Scientist: The binder covers a run of strands and a neighbouring helix on our target, the ferrous iron transporter FeoA-like domain-containing protein from Amedibacterium intestinale.

The target is: MKNLYEIPFYQCVYVKEIHHHTAMKRRLMDLGFTIGSEIMPLMESISGNMRAFKVKGCVIALRKQDAMCIMVEEKRDGSV

The starting minibinder is: GIRIRTFDFPYKDKLKGLRFLMRLMQEVDKNEDPSIPTIIVIRFIGGKDDQEEIIRYAKETQKLFKKIAELKKKLEENQ

Computed backbone of the complex, before any changes:
């Protein structure tokens, strides 16, 4: 299981687990980071401390440490 | 708590006449360093959610980050 920060740009992944404190976890879920949601990394800032993701029609930039706390899978949860 | 600062960046495509607004919402937790955002939300108002628009969103977001970095560098050089 990989964290969201490890995923190459333009590769779609799906949220599996969210390991933030309750308040941050709630905020991320409100923005569209919910279990099973599709996420696509787009780019990172020049300094490398923030990375932007396509989520449900928005672009959300997260700090490196925050993206590392979101666990993802390369295929949807389920047997197909 | 959380403080939100909002910035609007309009975009026009002269050839197609398409317009959208990039609304950047910068979130800062006052219990952390207020100079460092915790989350940046970029909404594309008027845009369409398809593959070509996703690529455009990525390019416009990258230009915005680059412009912010260039302005910050200029301010530091003027010290």
């Amino acid at each position: 299981m990989k964290n969201l920060y490890e995923i190459p740009f333009y590769q779609c992944v799906y949220v599996k687990e969210i390991h933030h404190h309750t308040a941050m976890k709630r905020r991320l879920m409100d923005l569209g980071f919910t279990i099973g949601s599709e996420i696509m990394p787009l780019m990172e800032s020049i300094s490398g401390n923030m990375r932007a993701f396509k989520v449900k029609g928005c672009v959300i930039a997260l700090r490196k440490q925050d993206a590392m706390c979101i666990m993802v899978e390369e295929k949807r949860d389920g047997s197909v | 708590g959380i403080r939100i600062r909002t910035f609007d960046f309009p975009y026009k495509d002269k050839l197609k006449g398409l317009r959208f607004l990039m609304r950047l919402m910068q979130e800062v937790d006052k219990n952390e360093d207020p100079s460092i955002p915790t989350i940046i939300v970029i909404r594309f108002i008027g845009g369409k959610d398809d593959q070509e628009e996703i690529i455009r969103y990525a390019k416009e977001t990258q230009k915005l980050f680059k412009k912010i970095a260039e302005l910050k560098k200029k301010l530091e050089e003027n010290q």

How do they meet?

Colleague: Every structure and binding change here is a model's prediction, not a measurement. The binder's second strand pairs with the backbone of target V59 and A61, while its second helix lies against target M40, L42 and M43.

Scientist: We compare each design with the parent, the best so far. What do the binder mutations Q26E and A58I do?

Colleague: Predicted binding is greatly improved, making this the parent. In the first helix, Q26 has no steady contact, whereas glutamate rests on target S45 and I46 and hydrogen-bonds to the latter's backbone. In the second helix, isoleucine adds target M43 to alanine's contact with L42. The pose also shifts, so neither mutation gets sole credit.

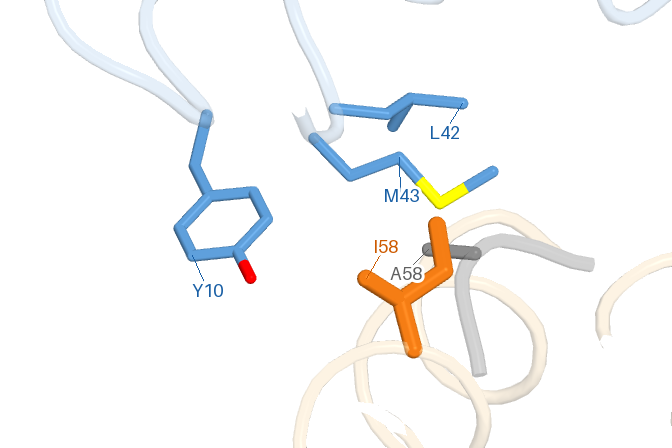
A58I beside target Y10, L42 and M43, with the old side chain gray, the new orange and target residues blue. Only one of the repeated predictions is pictured each time, with dashes for its possible hydrogen bonds; the text goes by what most predictions agree on, which may be fewer bonds.

Scientist: And L21I, E26F and I42F?

Colleague: Predicted binding is reduced. Binder position 21, in the first helix, loses target M43, and F26 cannot make glutamate's hydrogen bond. Those losses may outweigh the strand's added packing against target V59.

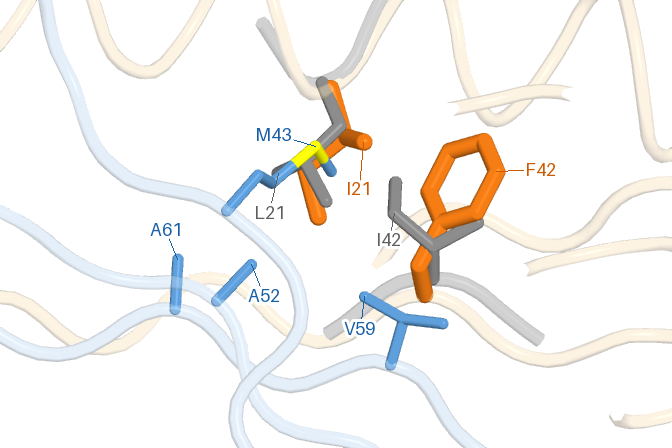
L21I and I42F with target M43, A52, V59 and A61.

Scientist: What about I40L, I45K and Q51E?

Colleague: Predicted binding is essentially unchanged, so the parent stays. On the second strand, leucine adds target M50, while position 45 has no steady contact either way. Binder E51, in the second helix, approaches the like-charged target E38, possibly offsetting a gain.

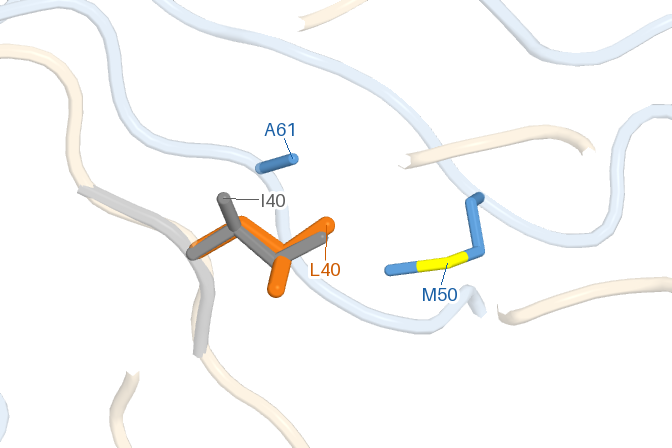
I40L with target M50 and A61.

Scientist: I42E with D49F?

Colleague: The model rates it about level. Binder position 42 keeps its bond to target V59, which needs only backbone atoms. Loop position 49 trades a salt bridge with target K54 for a glancing contact, suggesting that bridge is dispensable.

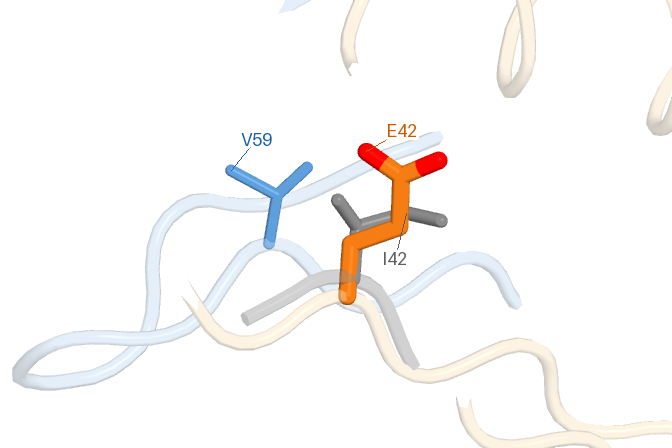
I42E with target V59.

Scientist: How about I2V, I36Y and Q51A?

Colleague: Predicted binding hardly moves. The smaller residues at binder positions 2 and 51 give up target A23 and M40 respectively, but retain M24 and K54. Loop position 36 still bonds to target R63 through its backbone.

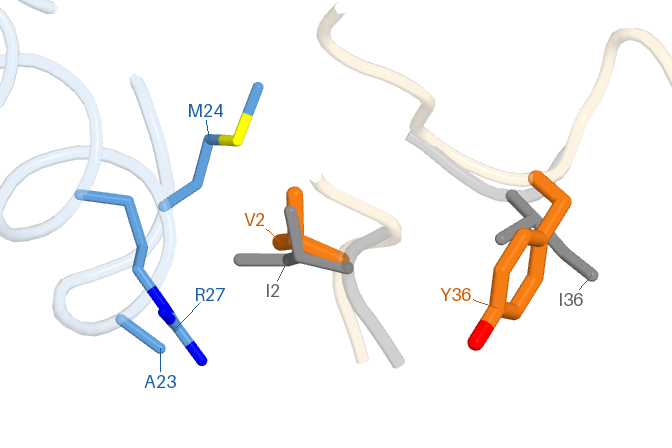
I2V and I36Y with target A23, M24 and R27.

Scientist: And P34E, I40Y and V41K?

Colleague: This design is less likely to bind, by the model. Lysine keeps valine's neighbours, target L31, C58 and I60, a greasy setting that probably disfavors charge. Tyrosine reaches target M50, but loop position 34 loses its bond to target Q65, and nearby bonds to target R63 disappear.

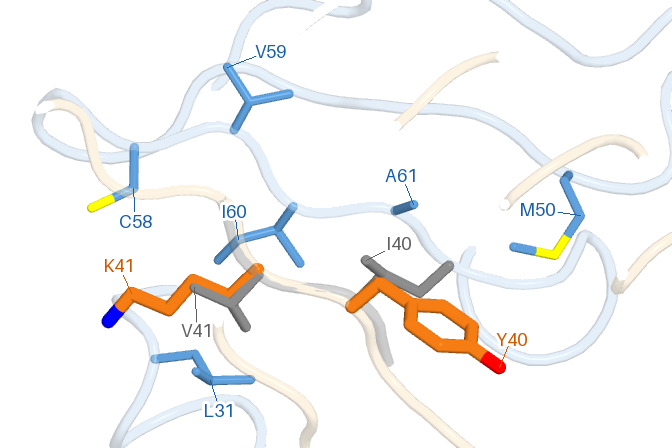
V41K and I40Y with target L31, M50, C58, I60 and A61.

Scientist: What happens with E26V and I40F?

Colleague: Predicted binding falls sharply. The model cannot place the binder reliably, so there are no new contacts to read. Valine cannot supply glutamate's bond to target I46, and phenylalanine might crowd target A61, but either cause is conjecture.

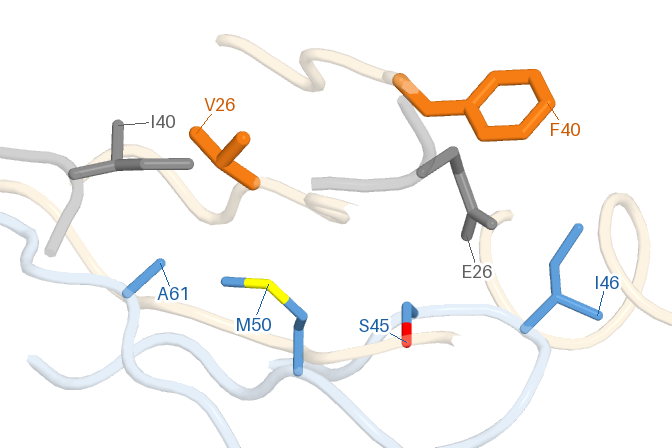
I40F and E26V laid onto the parent's pose, with target S45, I46, M50 and A61.

Scientist: V28A and Q51K?

Colleague: Predicted binding stays about the same. Alanine, in the first helix, keeps valine's contact with target M50 and gains a backbone bond to R63. Lysine adds a salt bridge with target E38. The contacts don't explain why no benefit follows.

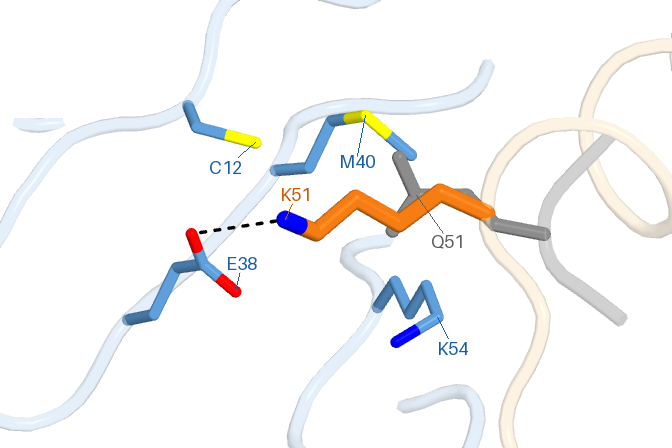
Q51K with target C12, E38, M40 and K54.

Scientist: What of D29T, I42A and F44I?

Colleague: Together they are predicted to diminish binding. Binder D29, in the first helix, hydrogen-bonds to target S45 and S47, while threonine merely rests against target N49. That may be the cost, since position 42 keeps its backbone pairing and position 44 only grazes the target either way.

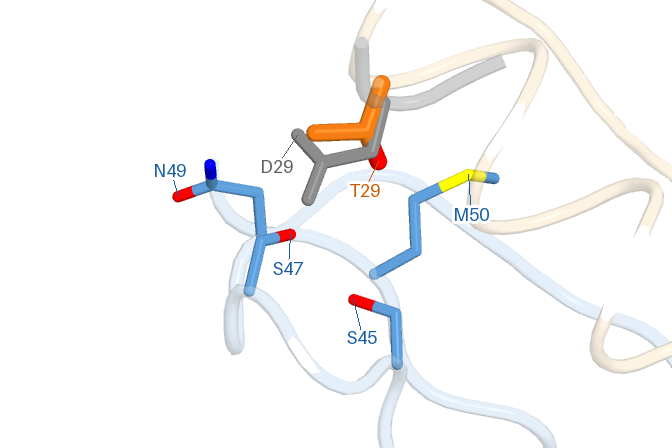
D29T with target S45, S47, N49 and M50.

Scientist: And E26V, V28A and P37N?

Colleague: The model expects weaker binding. V26 loses glutamate's hold on target S45 and I46, A28 only brushes target M50, and the loop's N37 gives up proline's packing against target M24. Bonds to target R63 and Q65 also go, so the cost may be shared.

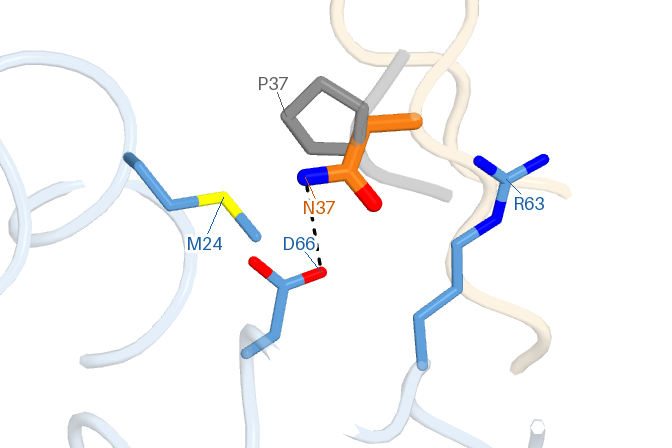
P37N with target M24, R63 and D66.

Scientist: I4D with T38Q?

Colleague: There is little change in predicted binding. Aspartate, on the first strand, adds a salt bridge with target R27, while glutamine replaces threonine's hydrogen bond to target R63 with packing. These may cancel.

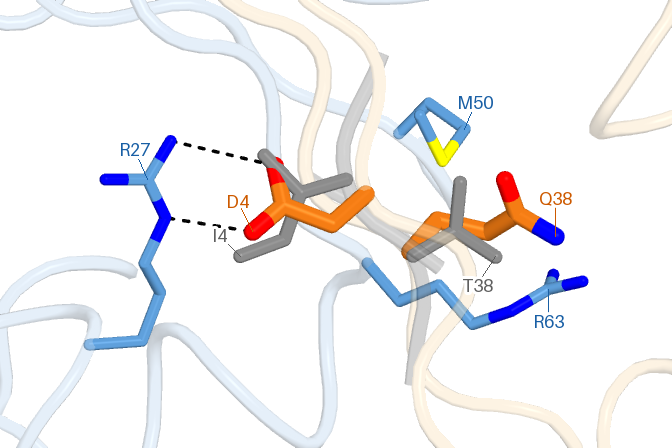
T38Q and I4D with target R27, M50 and R63.

Scientist: What about I4Y and M22R?

Colleague: By the model, binding is about as likely as before. Tyrosine keeps target R27 and reaches L31, and arginine, in the first helix, lies against target M43 as methionine does. Both positions seem tolerant.

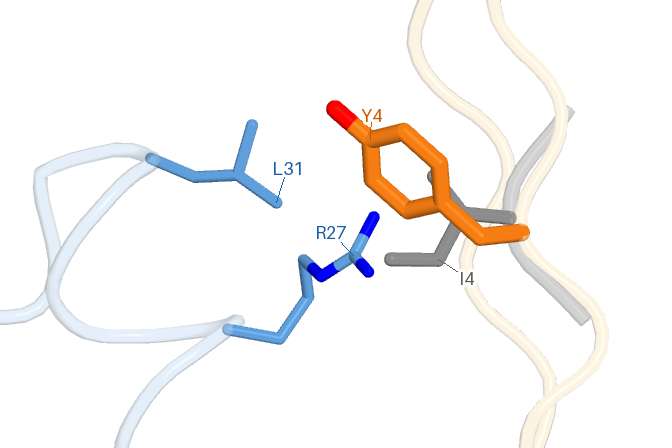
I4Y with target R27 and L31.

Scientist: M22L with E26V?

Colleague: Predicted binding is greatly reduced, and no trustworthy pose emerges. In the parent, these positions touch target M43, S45 and I46. Every design replacing binder E26 has fared worse, which implicates its hydrogen bond, though it never changes alone.

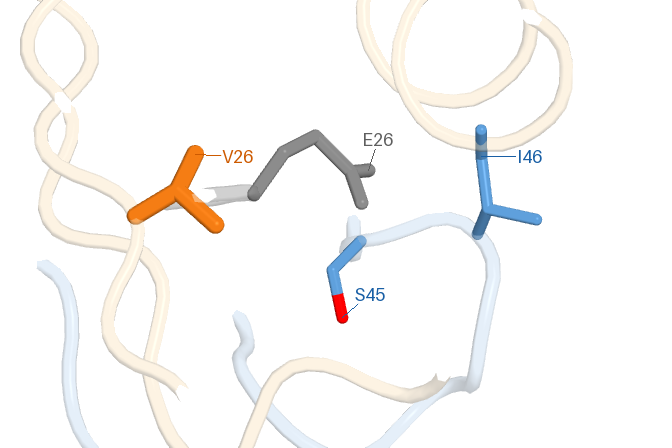
E26V laid onto the parent's pose, with target S45 and I46.

Scientist: And M22I, I36W and I58Y?

Colleague: Predicted binding drops. Binder position 22 still touches target M43, but position 36 loses its backbone bond to target R63. Tyrosine extends to target V59 while binder L21 loses both M43 and V59, so the ring may displace useful packing.

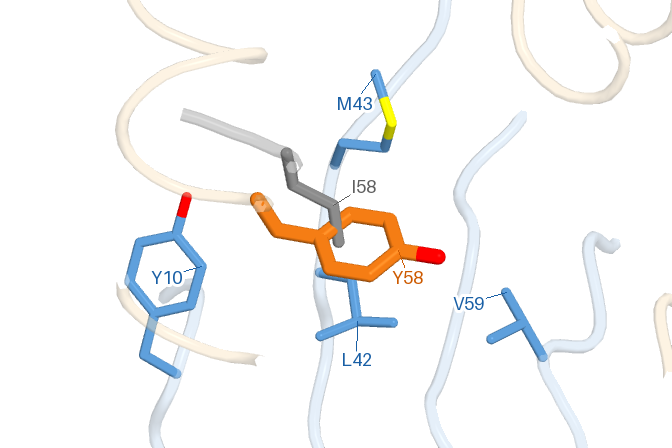
I58Y with target Y10, L42, M43 and V59.

Scientist: How do D33Q and R43Q fare?

Colleague: They are predicted to diminish binding severely. In the parent, the backbone of loop residue D33 bonds to target R63, and strand residue R43 lies against target C58. Both mutations remove a charge, but with the new placement uncertain, the cause is unclear.

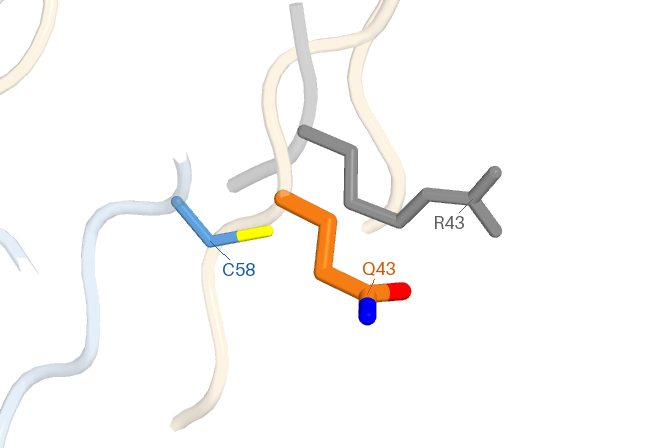
R43Q with target C58.

Scientist: What about I40L, Q51E and I58A?

Colleague: They are predicted to boost binding greatly, and this becomes the parent. Leucine adds target M50 while preserving the pairing with A61. Glutamate loses target K54 and sits near E38. Alanine keeps target L42 and releases M43, which binder L18 now touches. I40L and Q51E make little difference alongside I45K, so the smaller residue at 58 may let the helices settle better, though no design isolates it.

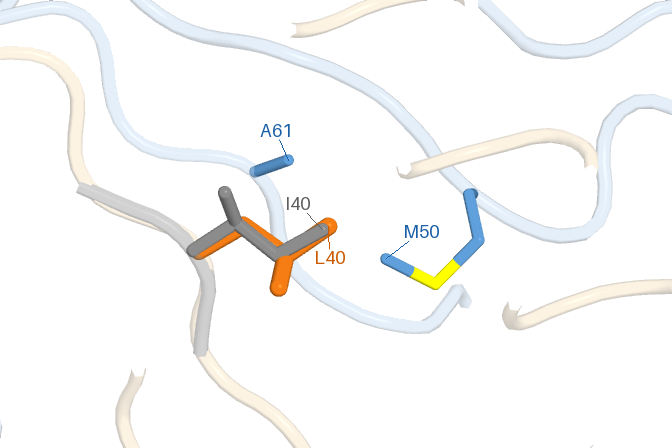
I40L with target M50 and A61.

Scientist: And L15E with P37R?

Colleague: Predicted binding is effectively unchanged, and the parent stays. Binder position 15, in the first helix, has no steady contact in either form. Arginine keeps target M24, hydrogen-bonds to H20 and forms a salt bridge with D66, perhaps offset by lost hydrogen bonds to target N49 and R63.

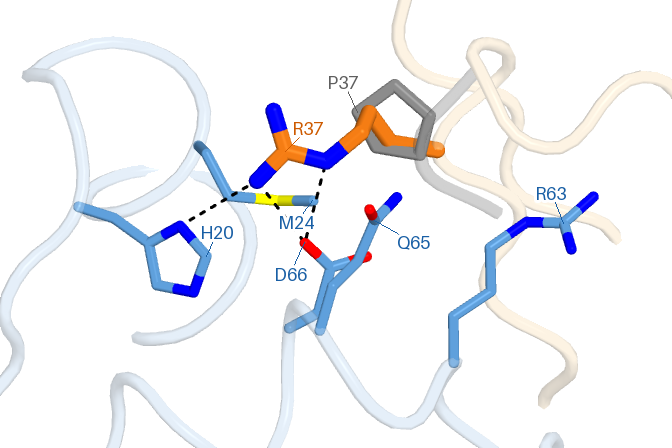
P37R with target H20, M24, R63, Q65 and D66.

Scientist: Which design is best overall?

Colleague: The one carrying Q26E, I40L and Q51E, with position 58 back to alanine. Its predicted binding is far better than the starting design's, and its interface is modelled confidently.

Its sequence is: GIRIRTFDFPYKDKLKGLRFLMRLMEEVDKNEDPSIPTILVIRFIGGKDDEEEIIRYAKETQKLFKKIAELKKKLEENQ

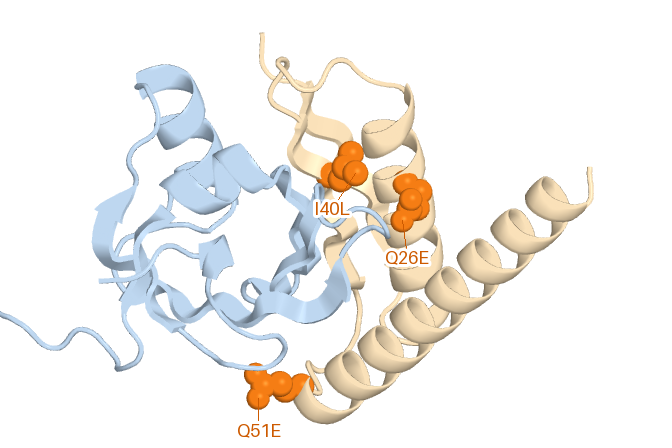
The final complex, target pale blue and binder pale orange, with side chains that differ from the start as orange spheres.

Scientist: So what does this target want from a binder?

Colleague: The predictions favor a strand paired with target G57, V59 and A61, with hydrophobic side chains at binder positions 39 to 41 covering target M24, L31, M50 and I60. On the first helix, they favor nonpolar L18, L21 and M25 around target M43, and hydrogen-bond acceptors E26 and D29 facing the target's stretch from S45 to N49. Alanine appears to suit binder position 58, while positions 4 and 51 accept varied chemistry.

They argue against replacing binder E26 or D29, putting lysine at 41 or a bulky ring at 58, or changing D33 and R43 together, although each warning rests on combined mutations. Designs adding salt bridges to target R27, E38 or D66 show no clear predicted gain.